The target is a DUF1653 domain-containing protein from the Microgenomates group.

Target sequence: MKHKTQEELQKEVSNALGKVKVGELYVHYKHPDKYYVVEFVGVLENFEEVCVGYRALYGKGILWVRTLKDFMAKVEVEGKRVKRFSYVK

Starting nanobody binder, numbered sequentially along its chain: QVQLVESGGGLVQAGGSLRLSCTASGRTLSSYVFAWFRQAPGKEREFLATVDWSSDEPYYMDSVKGRFTISRDKGKNTVYLQMDSLKPEDTAVYYCTALNLKRPGEAYWGQGTQVTVSS

Backbone model:
């Protein structure tokens, strides 16, 4: 596993901040009645991988973490590609 | 089809209190959760608290728990944010939003109300 420089990591975080809106609302494609707020973008130390922290606005308010790749992924549903998380304007 | 109007903002000295109101107009609110956010200049929007309109169940971020209280009055179609022990760091535009639990992605935002806490 190659270690990234701080400049490389900063660039990846900056790119992620251009794709994911911190402080804004999202819904998951499987649970469209459940809202989340994105609270942070950060780097998972072990893998030097950018992650997104998002908090459930239901139940006990669990703070979830997922890699940027997984958060931004499209998934196939009935032959169509849909976003795993959709921005709520 | 929910319109929200925030009010109650203003200038207050540190240590003081202020109550914000968010009056909803439109159809039945029973499928909604109401939330308060704030945004200070140059900073990202910050989630603060929610209340479920039907159950009256509140939720608070740790940053405001114990100082802020969210509530609602069904008779007035209004959600409140009672803010106590205010600090200059609480200076921001405060926004109310209504989140539809039956139609995900359908969220409504107010225009915001300015709160300024002087030292």
């Amino acid at each position: 596993m190659k270690h990234k420089t701080q400049e490389e990591l900063q660039k990846e975080v900056s790119n992620a901040l251009g794709k994911v809106k911190v402080g804004e609302l999202y819904v998951h494609y499987k649970h469209p009645d459940k809202y989340y707020v994105v609270e942070f973008v950060g780097v998972l130390e072990n893998f030097e991988e950018v992650c997104v922290g998002y908090r459930a606005l239901y139940g006990k308010g669990i703070l979830w973490v997922r890699t940027l790749k997984d958060f931004m992924a499209k998934v196939e549903v009935e032959g169509k590609r849909v976003k795993r998380f959709s921005y709520v304007k | 089809q929910v319109q929200l109007v925030e009010s109650g903002g203003g200038l207050v000295q540190a240590g003081g209190s202020l109550r914000l109101s968010c009056t909803a107009s439109g159809r039945t609110l029973s499928s909604y959760v109401f939330a308060w956010f704030r945004q200070a200049p140059g900073k990202e929007r910050e989630f603060l608290a929610t209340v479920d309109w039907s159950s009256d169940e509140p939720y608070y971020m740790d940053s405001v728990k114990g100082r802020f209280t969210i509530s609602r009055d069904k008779g007035k179609n209004t959600v409140y944010l009672q803010m106590d022990s205010l600090k200059p760091e609480d200076t921001a535009v405060y926004y109310c939003t209504a989140l539809n639990l039956k139609r995900p992605g359908e969220a409504y935002w107010g225009q915001g109300t300015q709160v300024t806490v002087s030292s």

All structures and outcomes here come from comparing computed predictions, not from measurements.

## Variant 1

What do you predict S55D and N100K in the binder do to target engagement?

Result: Probably little change in predicted engagement. Binder position 55, in CDR2, has no stable contact either way. Position 100, in CDR3, hydrogen bonds to target Y35 through its backbone, which lysine does too. Binder E44 loses target V22, and binder G105 its bond to Y35, at no evident cost. The starting design remains the baseline.

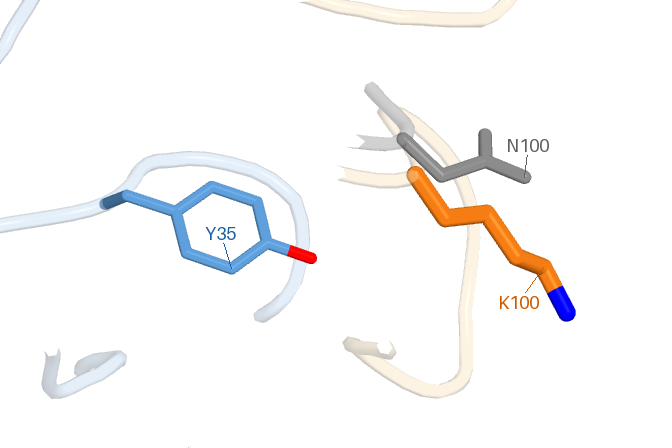
N100K beside target Y35, with the old side chain gray, the new one orange and the target blue. Here and below, any dashes link polar atoms that lie close in one sampled model; a bond that most other predictions lack is treated as absent in the text.

## Variant 2

Does E106Q leave the binder's predicted affinity intact?

Result: Yes, predicted affinity is essentially intact. This CDR3 residue only grazes target Y35 as glutamate or glutamine, so its charge seems unimportant here. The mutation is not kept.

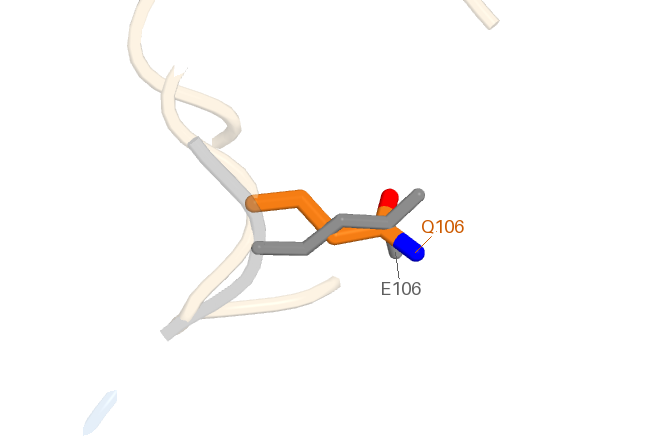
E106Q, with no target residue near enough to draw.

## Variant 3

Hypothetically, would Y59W with L99V make binding worse or better?

Result: Worse, by prediction. In the baseline, CDR2 residue Y59 lies against target R55, K60 and G61, hydrogen bonding to R55 and the G61 backbone. CDR3 residue L99 rests on target L25 and Y35. The variant cannot be placed reliably and is dropped. Tryptophan may be too bulky or valine too short, but their effects cannot be separated.

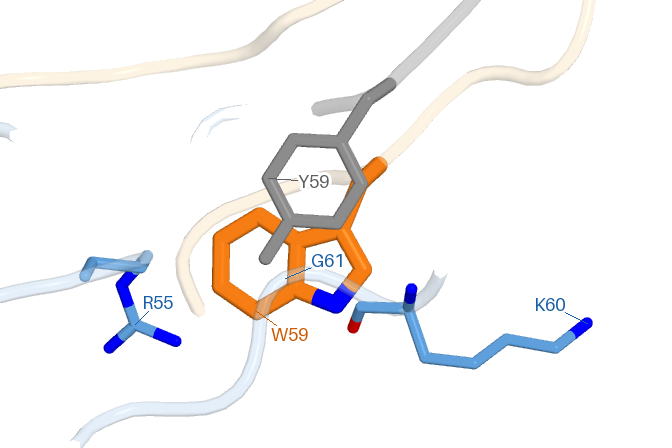
Y59W beside target R55, K60 and G61.

## Variant 4

By your best estimate, does P104A strengthen, weaken or preserve binding?

Result: Preserves it, by the computed estimate. The CDR3 proline touches target P32 and D33, while alanine touches target V27 and P32. One small contact appears to substitute for another, and the baseline stays.

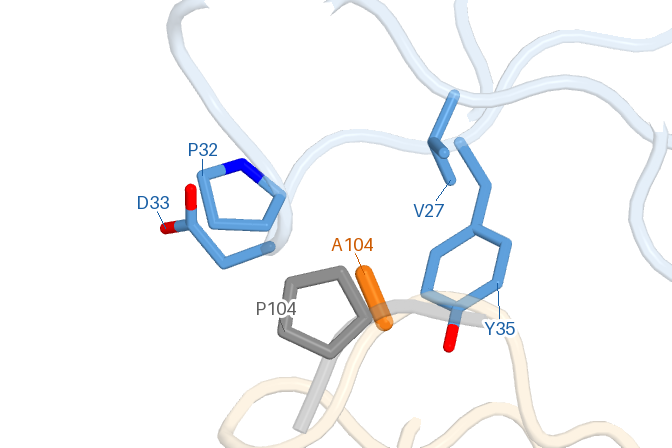
P104A with target V27, P32, D33 and Y35.

## Variant 5

What consequence do you predict from E106V with A107V?

Result: Weaker engagement is predicted. In the baseline these CDR3 residues only brush target Y35 and V88, respectively, and the variant has no dependable pose. Adjacent β-branched valines might distort the loop, but such light contacts do not explain the loss. Neither is kept.

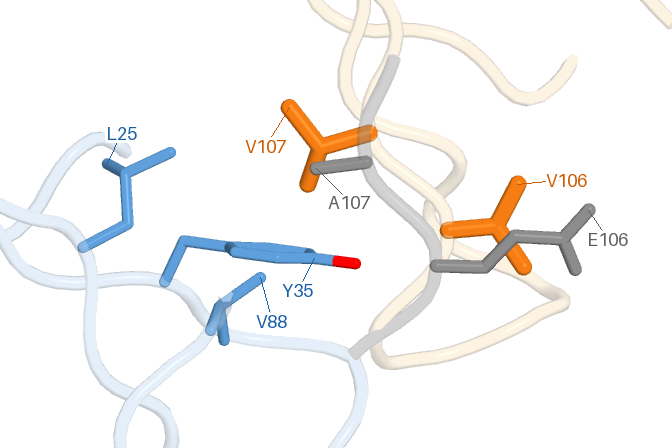
E106V and A107V with target L25, Y35 and V88.

## Variant 6

Does Y59F leave predicted affinity unchanged?

Result: No, predicted affinity actually increases. Removing the hydroxyl costs the hydrogen bonds to target R55 and G61, yet the ring still lies against R55, K60 and G61. Ring packing seems to be what matters, and the bonds may not have repaid the cost of stripping water from the hydroxyl. Y59F joins the baseline.

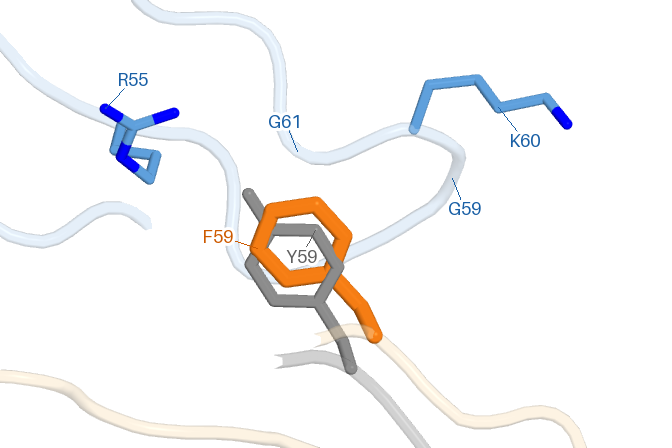
Y59F with target R55, G59, K60 and G61.

## Variant 7

Would N100E make this nanobody worse or better at binding?

Result: Neither, as modelled. The backbone bond to target Y35 survives the added charge. Binder F37 gains contact with target V37, while binder L101 loses target Y35. The baseline keeps N100.

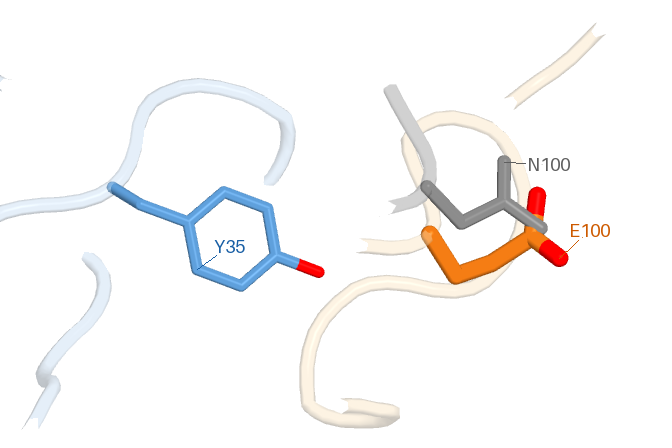
N100E beside target Y35.

## Variant 8

Do you estimate that L99I with L101V strengthens, weakens or preserves binding?

Result: Weakens it greatly, by the computed estimate. Both CDR3 leucines sit against target Y35 in the baseline, and the variant finds no convincing pose. The replacements remain hydrophobic but branch closer to the backbone, suggesting that shape matters at one or both sites. Both leucines stay.

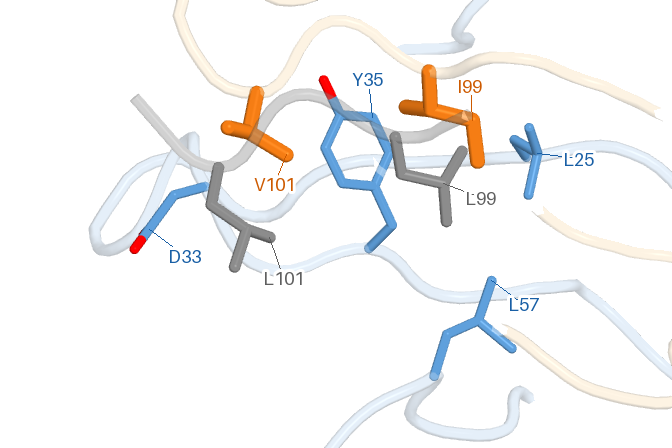
L99I and L101V with target L25, D33, Y35 and L57.

## Variant 9

How do you predict F59H and L101R affect target engagement?

Result: Engagement is expected to weaken. Histidine trades the phenyl ring's packing on target R55, K60 and G61 for a hydrogen bond to the backbone of target G59. Arginine gives up leucine's contact with target Y35 and only skims target D33. The new bond apparently cannot offset the lost packing, and the baseline stands.

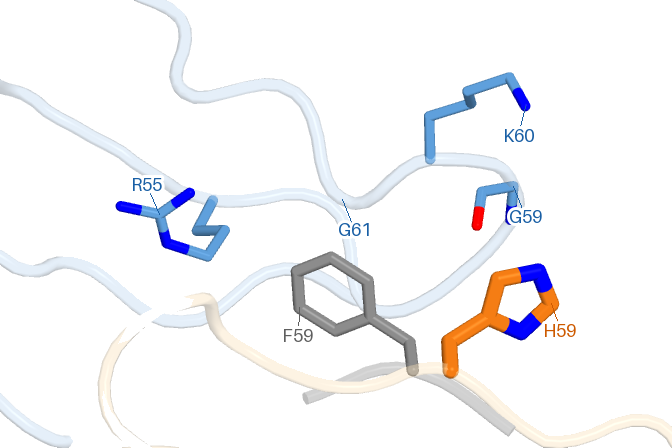
F59H with target R55, G59, K60 and G61.

## Variant 10

Do L101P and R103K leave predicted affinity where it is?

Result: No, predicted affinity rises. Binder position 101 leaves target Y35 for a faint contact with target D33, position 103 grazes Y35 either way, and binder G105 loses its backbone bond to Y35. These contacts do not explain the gain. Proline may steady CDR3, though neither mutation is tested alone. Both enter the baseline.

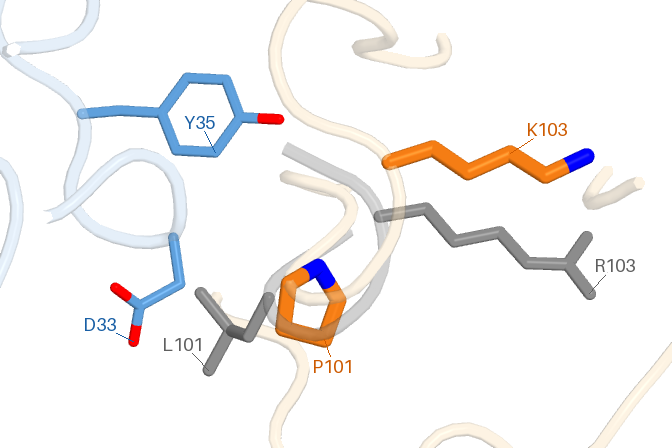
L101P and R103K with target D33 and Y35.

## Variant 11

Hypothetically, would P101R with G105M make binding worse or better?

Result: Far worse, by prediction. Both CDR3 sites go from marginal contact to real packing, R101 on target D33 and M105 on target S86, and binder L99 gains target L25. However, binder F47, T50 and F59 lose target R55, L57 and K60, respectively. The longer side chains may tilt the binder away from that patch. Neither is kept.

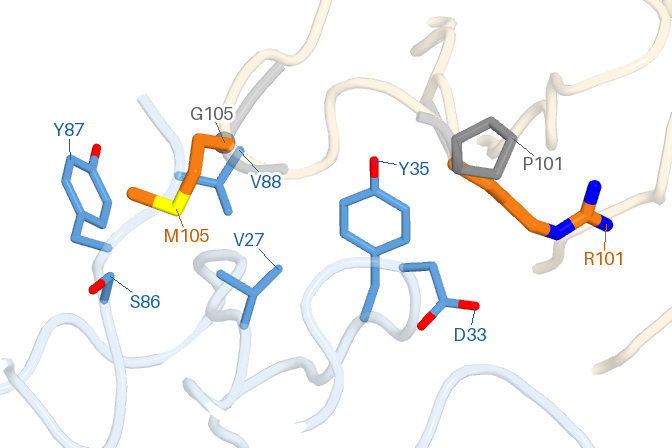
P101R and G105M with target residues including D33, Y35, S86 and V88.

## Variant 12

By your best estimate, does P101Y strengthen, weaken or preserve binding?

Result: Weakens it, as computed. Tyrosine meets target D33 more fully than proline does, and binder G105 regains its backbone bond to target Y35, but binder T50 loses target L57. Contact with D33 seems worth less than the L57 contact or proline's rigidity. P101 stays.

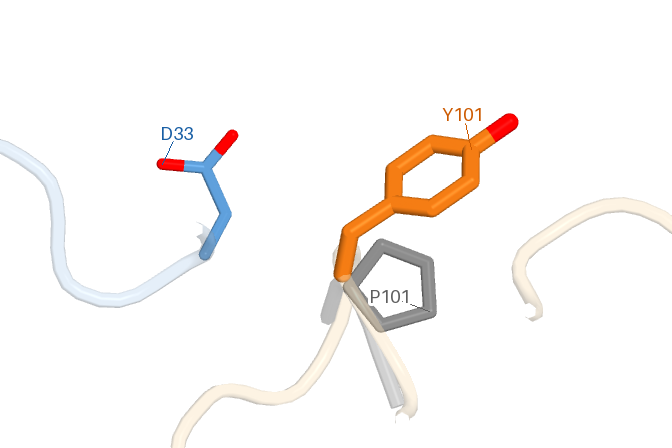
P101Y beside target D33.

## Variant 13

What do you predict for engagement after V33G and N100K?

Result: Little change is predicted. CDR1 position 33 loses a faint touch on target L57, and K100 retains the backbone bond to target Y35. Binder T50 and K103 gain hydrogen bonds to the backbones of target L57 and Y29, and binder P101 settles on target D33, while binder P104 loses target P32. The reshuffle brings no clear benefit, so the baseline holds.

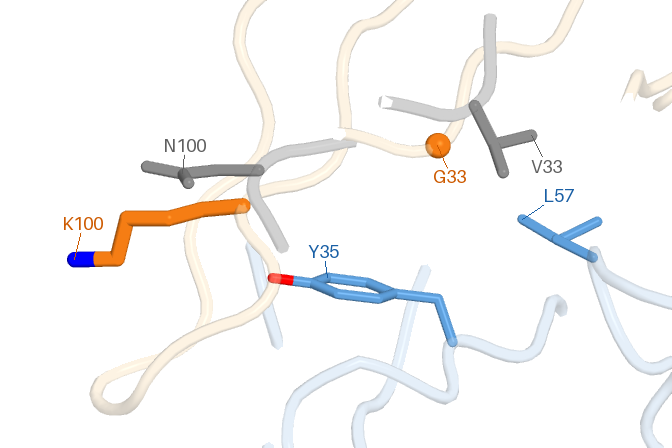
V33G and N100K with target Y35 and L57.

## Variant 14

Do G105P and E106Q leave predicted affinity unchanged?

Result: No, predicted affinity increases. In CDR3, G105 only brushes target Y35 and V88, whereas proline nestles against target V27, P32 and Y35. Position 106 has a backbone bond to Y35 before and after, and binder K103 replaces P104 against target P32. Proline plausibly supplies both nonpolar surface and stiffness. E106Q alone is neutral in variant 2, but on a different baseline, so it may contribute here. Both are carried forward.

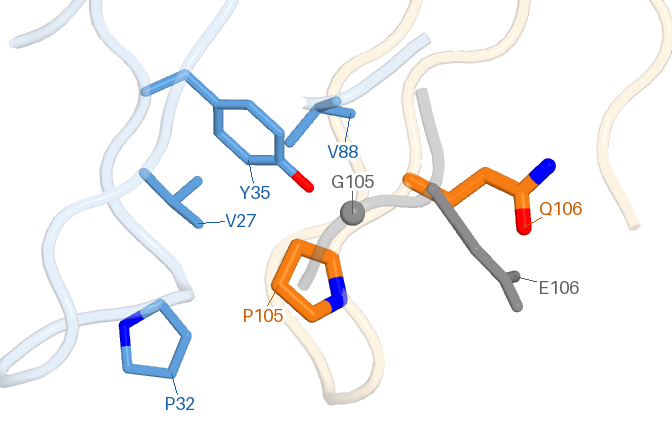
G105P and E106Q with target V27, P32, Y35 and V88.

## Variant 15

Would L99Y with P105W make this nanobody worse or better at binding?

Result: Much worse, as modelled. Baseline L99 contacts target Y35 and L57, while P105 fits against target V27, P32 and Y35. With large aromatics at both sites no reliable pose emerges, perhaps because one or both overfill the space. The baseline is unchanged.

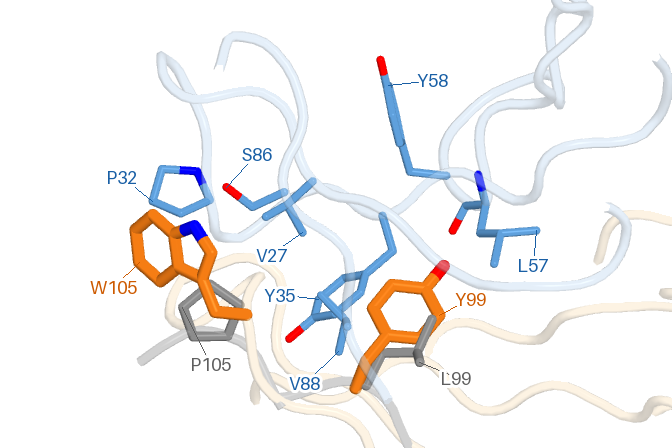
L99Y and P105W laid onto the baseline's pose, with target residues including V27, P32, Y35 and L57.

## Variant 16

On the present baseline, do you estimate that N100E strengthens, weakens or preserves binding?

Result: Weakens it, by this prediction. The backbone bond to target Y35 persists, but binder P105 loses target P32. The same mutation is neutral in variant 7, so the loop, now richer in proline, may accommodate glutamate less easily. N100 stays.

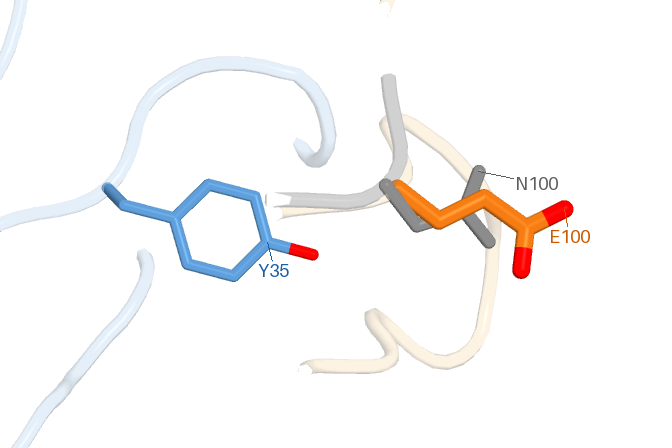
N100E beside target Y35.

## Variant 17

What consequence do you predict from P101G with Q106E?

Result: Weaker engagement is predicted. Position 101 still skims target D33 and position 106 keeps its backbone bond to target Y35, so the contacts offer no explanation. Glycine's flexibility or the restored negative charge could be responsible. Neither mutation is kept.

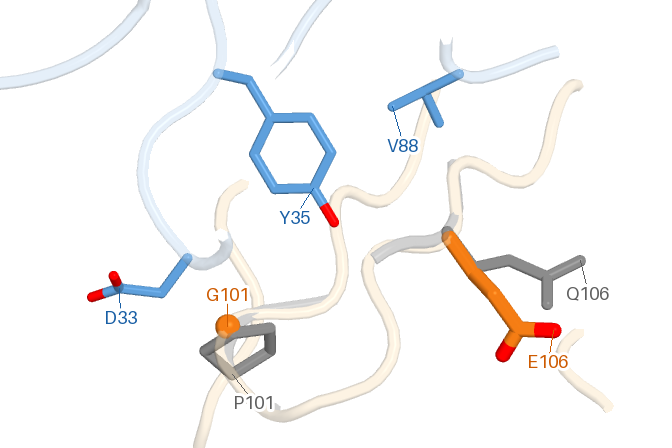
P101G and Q106E with target D33, Y35 and V88.

## Variant 18

Do L99V and P105M leave predicted affinity intact?

Result: No, predicted affinity drops sharply. Binder L99 and P105 both press on target Y35 in the baseline, and the variant has no trustworthy pose. Valine shortens the reach of position 99, while methionine removes the ring constraint at 105. Either could spoil the fit, and the baseline stands.

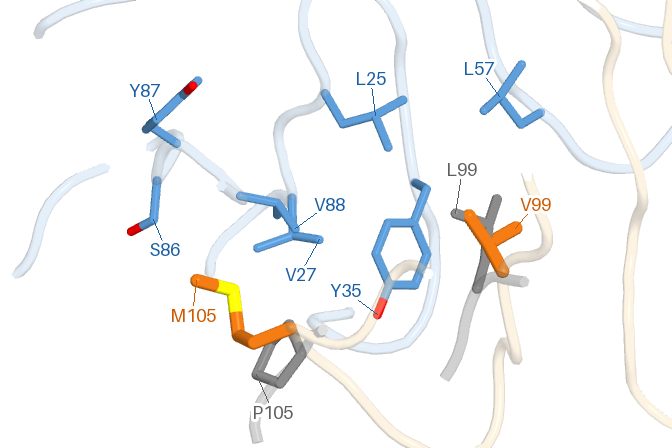
L99V and P105M with target residues including L25, V27, Y35 and L57.

## Variant 19

Hypothetically, would T50G with Q106L make binding worse or better?

Result: Far worse, by prediction. Baseline T50, in CDR2, rests on target L57, and Q106 bonds to target Y35 through its backbone. The variant cannot be positioned with confidence and is dropped. Glycine removes the side chain that meets L57, a plausible cause, though leucine may also disturb CDR3.

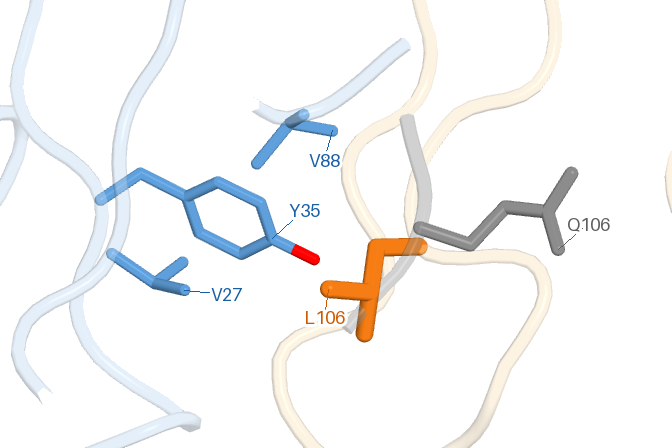
Q106L with target V27, Y35 and V88.

## What the predictions favor

The best design is variant 14, carrying Y59F, L101P, R103K, G105P and E106Q. It is predicted to bind far better than the starting design, with a confidently modelled interface.

Final sequence: QVQLVESGGGLVQAGGSLRLSCTASGRTLSSYVFAWFRQAPGKEREFLATVDWSSDEPFYMDSVKGRFTISRDKGKNTVYLQMDSLKPEDTAVYYCTALNPKKPPQAYWGQGTQVTVSS

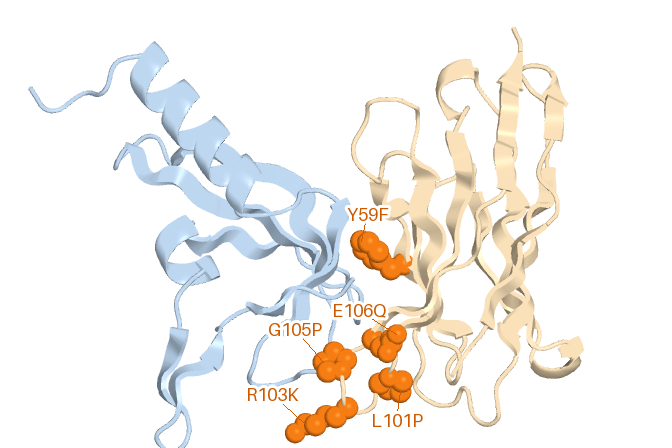
The final complex, with the target pale blue, the binder pale orange and side chains that differ from the start as orange spheres.

The predictions favor a CDR3 fitted closely around target Y35. That means leucine at binder position 99, proline at 105, and backbone hydrogen bonds from 100 and 106. Proline is also favored at 101, perhaps for loop shape, since it hardly meets the target.

In CDR2, they favor phenylalanine at 59 against target R55, K60 and G61, with threonine retained at 50 against target L57. The framework completes the interface, though no variant tests it: binder F47 and M61 lie against target R55, binder W109 and E44 meet target L25 and V22, and binder R45 forms a salt bridge with target E24.

The predictions disfavor tyrosine at 101 and, in the final loop, glutamate at 100. Variants that replace L99, put long or bulky side chains at 105, or put histidine or tryptophan at 59 also fare worse, although each carries a second mutation. Overall, the modelled target rewards snug nonpolar packing and, apparently, a restrained loop more than added hydrogen bonds or bulk.